# Reading an Interface: A Minibinder on a CENP-V/GFA Domain

The surface covered here is mixed. One side is greasy, lined with phenylalanines and a valine. The middle is polar, with an asparagine and two aspartates, and several lysines lie close by. It belongs to a CENP-V/GFA domain-containing protein from Aspergillaceae, and the binder is an 89-residue helical minibinder. The structures were modelled, and whether each change strengthened or weakened binding was likewise judged by computation, not by experiment.

Target sequence: MPYTGRCNCTSISITLPAQPERSVACHCLNCKKAGGGSFSINYFINQDDMTIEDPSQAMKIYHDPNTSSGNKIQRHFCSSCGSPLFTLSPKVPGKAYLKAALFDSVSKPESVFFGDKQEEWVSISTA

Starting binder sequence: GLERRMRLFLKRVRYVAEKDGSAPAKEAYRLSKEFVALARAKKFDDIGEPAARARKQVLKIKNEKLRLEFYKALNRLHNRIVFKYLPTQ

Here is the predicted structure of the unmutated complex.
């Protein structure tokens, strides 16, 4: 079944062929700043599986040169509403970290990145 | 562990490549061996390129069932390695 997410203003939609079974949580400071939350939840998926509808051409890219992983990350976001959409990393060509918050039903994470930066009052189950 | 997952992965994609027989399937299997060899050597920064090249070849496989079987197996192993050993975000 197709699985569709939208930015807050709904001008951009992203569709996958199916909801991924699991996600990954990330506690790096860049993810916290980009999304405004205490962590991010991402789907690690192939770019070829994304169908992006952006008729207003609202999507923009922030080239983030100073990340916890040391990678230059391309952060795609909606310029109309600020919603983070997905990031691309040069270490995994053809893949994307798609922001699970774009979707109404979010898959449970199977692992955690940068857990040493996890807030002490946050608990994430990966079981 | 990871070594068992890599052995099962190679066994599965070898079967798919032999059953399909096409040039893209054979090349995807060759690239999958390269991917696993790098992972075994703990050269995790280098696995993304052969994984990407393998995916491009897998998408050229005409037989839909065999294509999806290879695609899912490769994605599953690549995701597992990245999630456990290589934060790339």

Two helices and a tail of the binder do the work. From helix 3, R55 reached target N46, P93 and K95. From helix 4, Y71 and N75 met the polar middle, while N79, V82 and F83 lay along the greasy side. The C-terminal loop, P87 to Q89, ran past target F113 and F114 toward Y97. Each round below tested one mutation on the incumbent, the best design so far.

## The greasy side: helix 4 and the start of the tail

Round 1 tried F83K. In the starting design, F83 packed against target V24, F44, E110, S111 and F113. The mutation ranked worse, and the model gave no trustworthy placement for the lysine. A likely reason is that a charged side chain is a poor replacement for an aromatic ring among nonpolar neighbors. The starting design remained the incumbent.

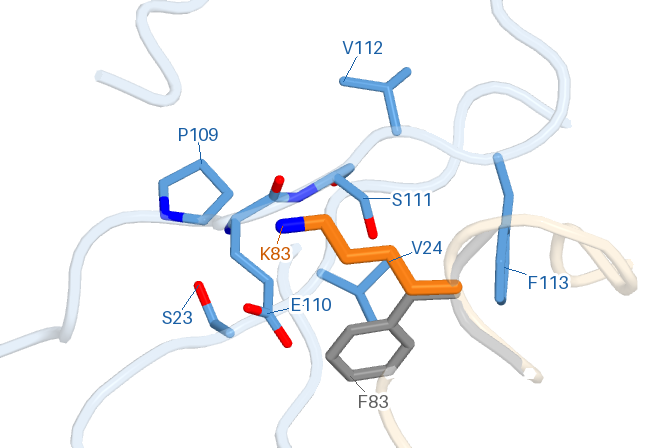
F83K laid onto the earlier design's pose, with the old side chain in gray, the new one in orange and target residues including V24, E110, S111 and F113 in blue. Each close-up shows one of several predicted models, with close polar atoms joined by dashes; the text goes by what most predictions agree on, which may be fewer bonds.

Round 2 moved to the tail with P87K. P87 rested on target F113 and F114. Lysine was computed to be unfavorable here, again without a dependable pose. Placing a charge beside two phenylalanines probably cost more than it returned. The incumbent stood.

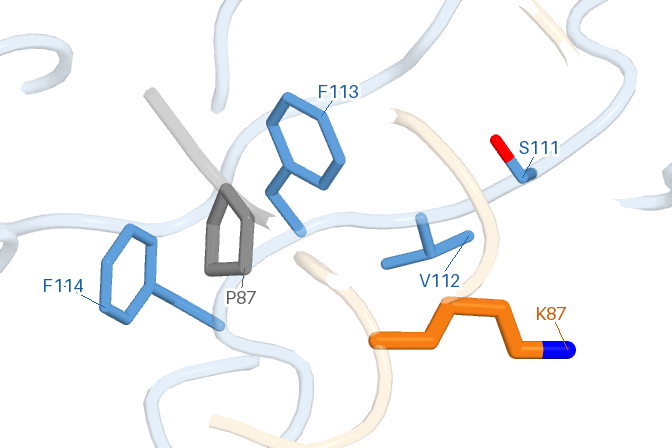
P87K laid onto the earlier design's pose, near target S111, V112, F113 and F114.

## Helix 3, helix 4 and the tail

Round 3 tested E49D on helix 3, where E49 only grazed target P93. The mutation was expected to hurt binding. Aspartate keeps the charge and is one carbon shorter, but so light a contact doesn't explain the result, and the new interface was not modelled with confidence. E49 stayed.

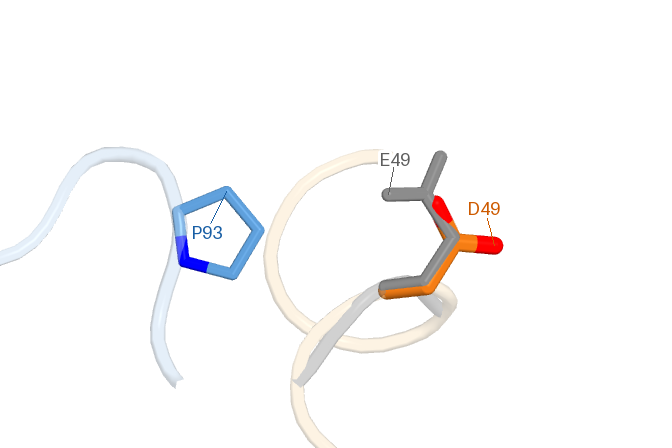
E49D laid onto the earlier design's pose, beside target P93.

Round 4 returned to F83, still packed among target V24, F44, E110, S111 and F113, with the gentler F83Y. It ranked worse too. Tyrosine keeps the ring and adds a hydroxyl, so the added polarity may have been unwelcome in this mostly nonpolar spot, though no reliable pose was available to confirm it. F83 was kept.

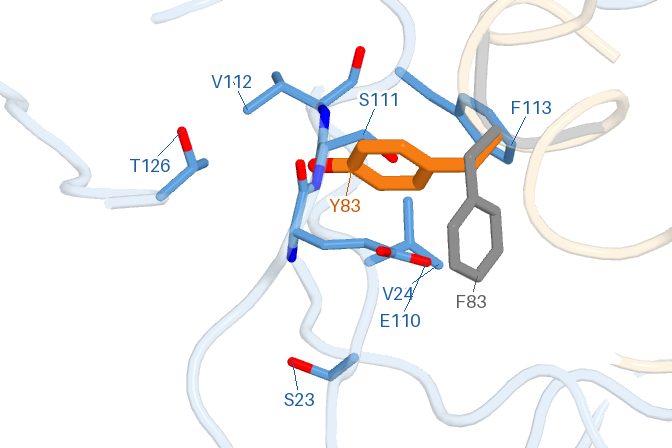
F83Y laid onto the earlier design's pose, with target residues including V24, E110, S111 and F113.

Round 5 tried T88G. The side chain of T88 hydrogen-bonded to target Y97 and packed on K91, V92 and Y97, while its backbone hydrogen-bonded to S89. Glycine was computed to be unfavorable, and its modelled contacts were too uncertain to read. Having no side chain, it cannot supply the hydrogen bond to Y97 or the same packing, which probably explains the loss. The incumbent was unchanged.

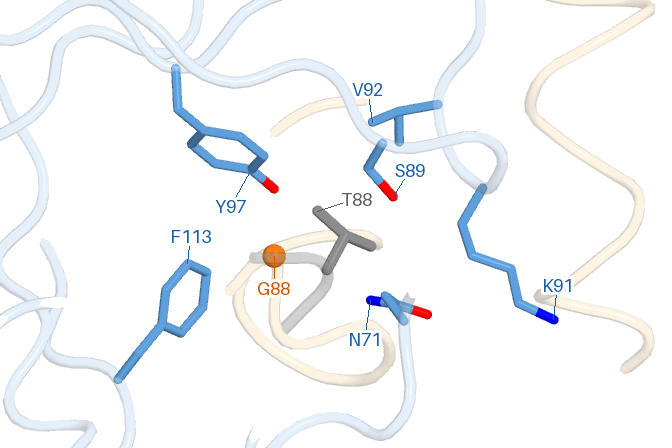
T88G in the tail, with target N71, S89, K91, V92, Y97 and F113.

## The outer helix 3 and the end of the tail

Round 6 tested K56N. K56 had no lasting contact with the target. Even so, the mutation was expected to weaken binding. Nothing in the contacts accounts for that, and the model of the variant was not firm enough to help. K56 remained.

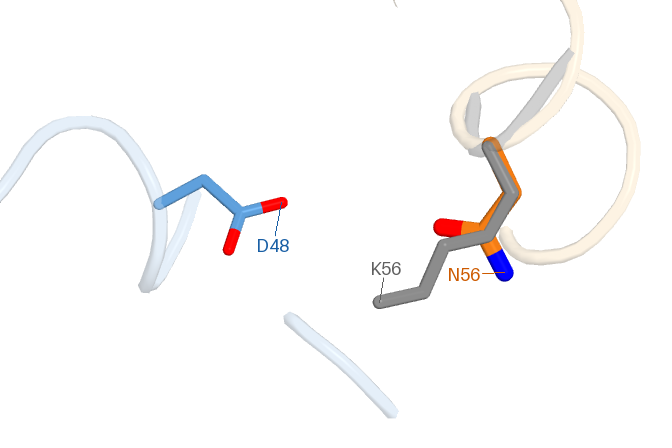
K56N laid onto the earlier design's pose, with target D48.

Round 7 tried D45E, at a position that just brushed target K91. This longer side chain of the same charge ranked worse. Since charge was preserved and the original contact was slight, the cause is unclear, and the predicted pose was too shaky to settle it. D45 was retained.

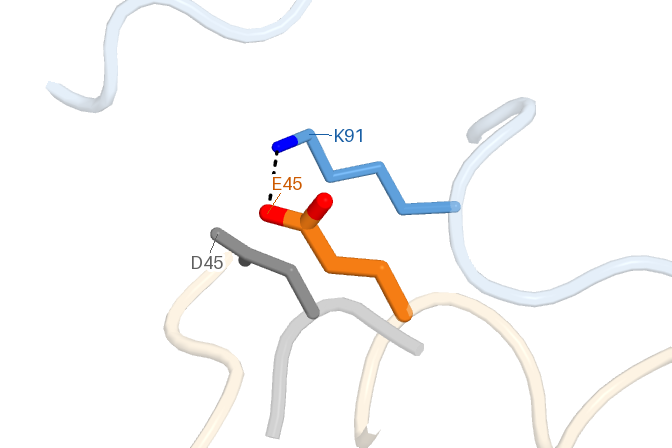
D45E on helix 3, near target K91.

Round 8 took on Q89G. The side chain of Q89 hydrogen-bonded to target T87 and packed on C31 and Y97, and its backbone hydrogen-bonded to S69. The change to glycine was computed to be unfavorable, with no well-defined interface to inspect. The simplest inference is that removing the side chain gave up its packing and its bond to T87. The incumbent held.

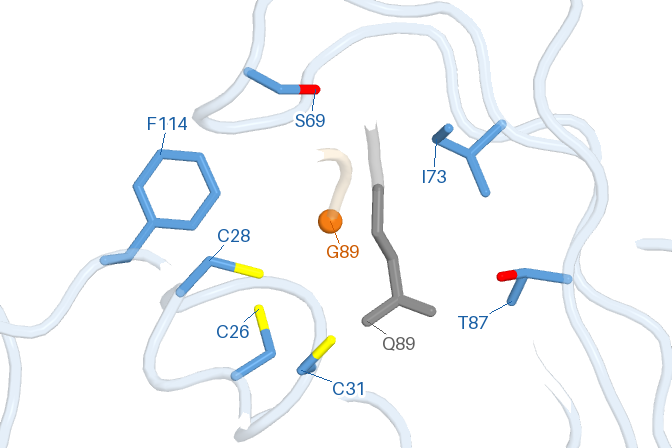
Q89G at the end of the tail, with target residues including C31, S69, I73 and T87.

## The polar middle: N46, D48 and D49

Round 9 tried N75F on helix 4. N75 hydrogen-bonded to target N46. Phenylalanine ranked worse, and its placement could not be modelled with assurance. It is larger and its side chain cannot hydrogen-bond, so it was probably a poor partner for a polar asparagine. N75 stayed in place.

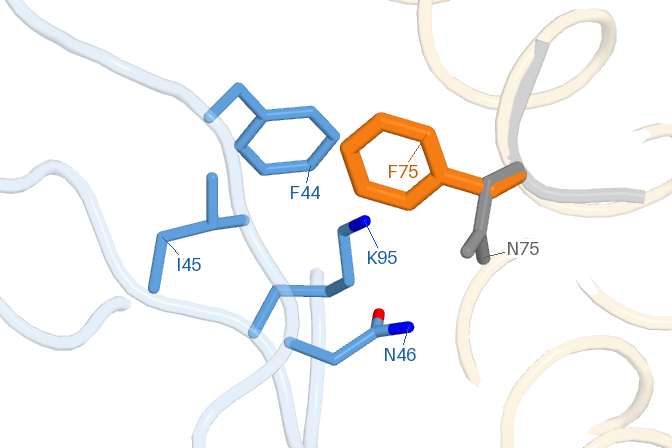
N75F laid onto the earlier design's pose, with target F44, I45, N46 and K95.

Round 10 tested L59I on helix 3, where L59 lightly touched target D48. The swap was expected to hurt. Leucine and isoleucine match in size and polarity, differing in where they branch, and the faint contact offers no clear reason. The variant's interface was also poorly defined. L59 was kept.

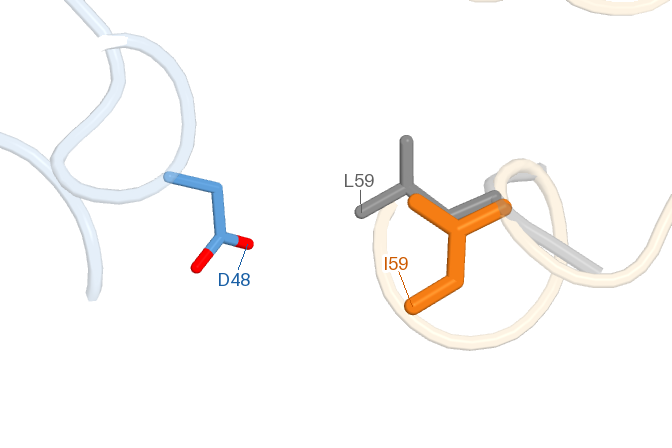
L59I laid onto the earlier design's pose, near target D48.

Round 11 tried Y71F. Y71 hydrogen-bonded to target N46 and D49. Without its hydroxyl, the residue was computed to be unfavorable. No secure pose emerged, but phenylalanine cannot make those side-chain hydrogen bonds, and that is the likely cost. The starting design was still the incumbent.

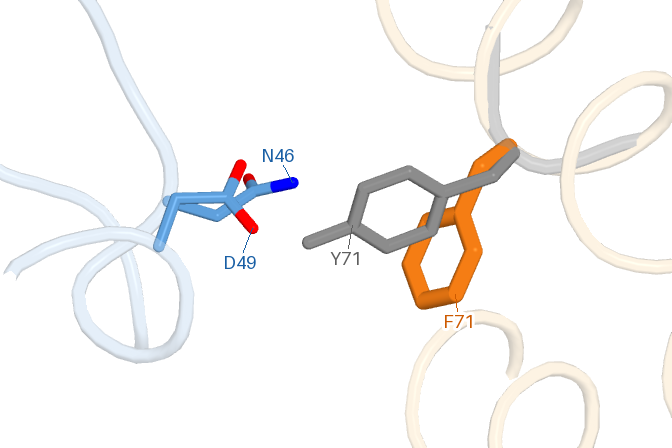
Y71F laid onto the earlier design's pose, with target N46 and D49.

Round 12 returned to N75 and its hydrogen bond to target N46, this time with N75T. The mutation ranked better and became the new incumbent. T75 kept the hydrogen bond to N46. Around it, R55 packed on N46 instead of hydrogen-bonding to it and lost its packing on K95, L59 packed on D48, and F83 no longer packed on F113. A smaller side chain that still hydrogen-bonds may simply suit this spot better, though the mixed gains and losses do not prove it.

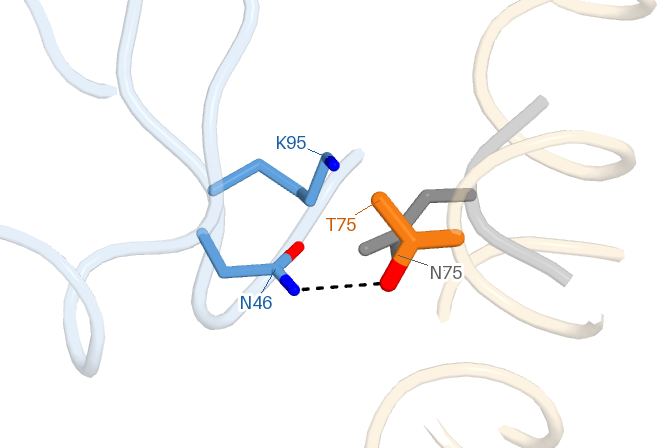
N75T on helix 4, with target N46 and K95.

## Tail, polar middle and outer helix 4

Round 13 retried P87K, now on the incumbent carrying T75. P87 again packed on target F113 and F114. This time the mutation ranked far worse, and once more the model could not place it convincingly. The earlier inference still fits: a lysine's charge is badly matched to two aromatic rings. P87 was retained.

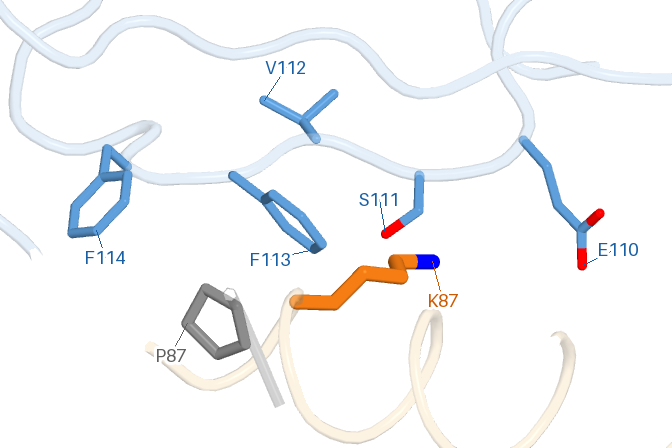
P87K laid onto the pose of the design carrying T75, with target E110, S111, V112, F113 and F114.

Round 14 tried Y71K. Y71 hydrogen-bonded to target N46 and D49 and packed on both. Lysine was expected to hurt binding. K71 made no lasting contact of its own. Elsewhere, D45 formed a salt bridge with K91, and R55 formed salt bridges with D48 and D49, but R55 gave up its hydrogen bond to the backbone of P93 and L59 lost its packing on D48. The new salt bridges apparently did not repay the loss of the tyrosine's contacts. The incumbent kept Y71.

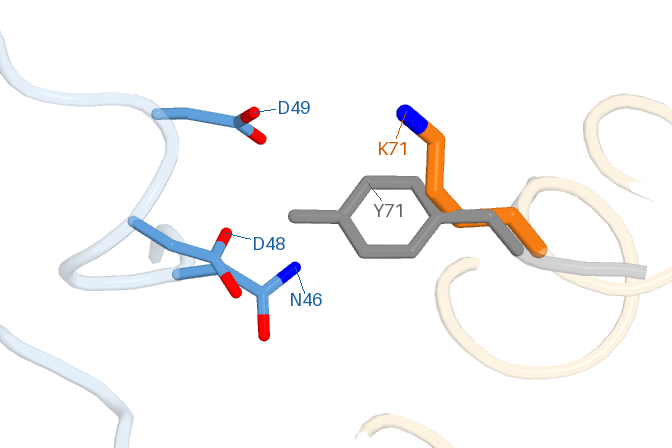
Y71K on helix 4, with target N46, D48 and D49.

Round 15 tested E69R, a reversal of charge at a helix 4 position with no steady target contact. It was computed to be neutral, leaving predicted binding about the same. R69 found no steady contact either, which fits a residue that sits away from the interface. E69 was not replaced.

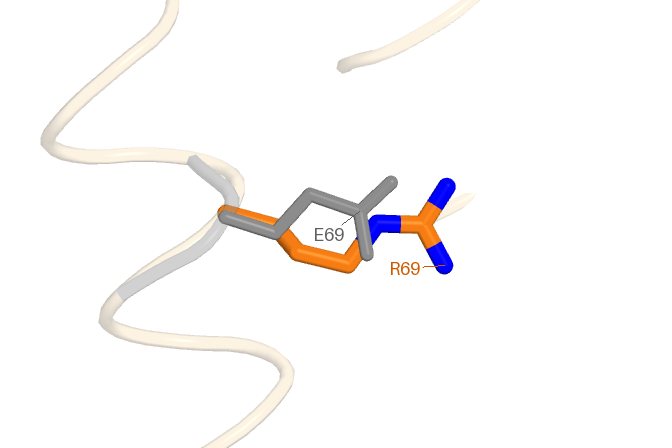
E69R on helix 4, with no target residue close enough to be drawn.

## Helix 4 along V24, F44 and K95

Round 16 tried F83I. In the incumbent, F83 packed on target V24, F44, E110 and S111, and its backbone hydrogen-bonded to S111. Isoleucine ranked better and was carried forward with T75. I83 packed on V24 alone, while neighboring V82 gained packing on V92. The shorter contact list does not explain the improvement; a smaller nonpolar side chain may fit here more comfortably than the ring.

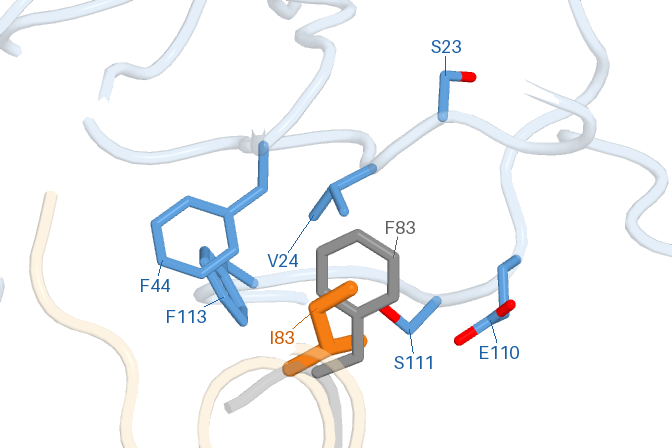
F83I on helix 4, with target residues including V24, F44, E110, S111 and F113.

Round 17 tested N79D. The side chain of N79 hydrogen-bonded to target K95 and to the backbone of F44, and also packed on F44. Aspartate was computed to be strongly favorable, ranking far better, and joined T75 and I83 in the incumbent. D79 kept its packing on F44 and formed a salt bridge with K95. R55 packed on K95 again, though no longer on N46, and H78 packed on F44. Pairing a negative charge with the lysine's positive one is the likeliest source of the gain.

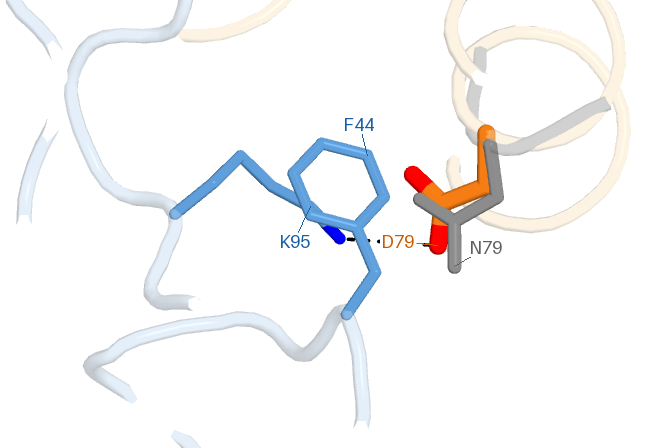
N79D on helix 4, with target F44 and K95.

## The completed design

The best design overall carries N75T, F83I and N79D, and it ranked far better than the starting one. Its predicted interface is well defined, with I83 packing on both V24 and F44 of the target.

Final binder sequence: GLERRMRLFLKRVRYVAEKDGSAPAKEAYRLSKEFVALARAKKFDDIGEPAARARKQVLKIKNEKLRLEFYKALTRLHDRIVIKYLPTQ

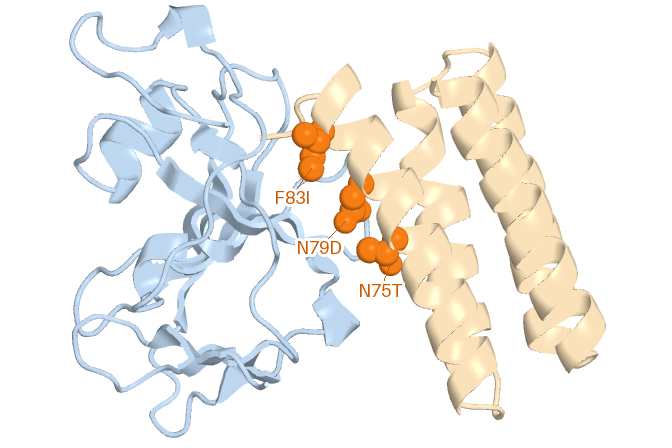
The whole final complex, with the target in pale blue, the binder in pale orange and the side chains that differ from the start as orange spheres.

## What this target wants from a binder

The predictions favor a helix whose chemistry changes along its length. Facing target N46 and D49, position 71 wants tyrosine, with both its ring and its hydroxyl: phenylalanine and lysine each ranked worse. Position 75 favors a small side chain that can hydrogen-bond to N46, and a bulky aromatic should be avoided. Position 79 favors a negative charge facing K95. Position 83, near V24 and F44, favors a nonpolar side chain, with isoleucine ahead of phenylalanine; lysine and tyrosine both fared worse.

In the tail, keep P87 against F113 and F114, and keep lysine away from it. T88 and Q89 appear to need their side chains, though glycine was the only replacement tried at either.

On helix 3, A52 and R55 touch P93, and R55 also packs on K95, but neither was mutated, so their importance is untested. D45, E49, K56 and L59 are best left alone: even modest changes there ranked worse, for reasons the contacts do not reveal. Position 69, away from the target, appears free to vary.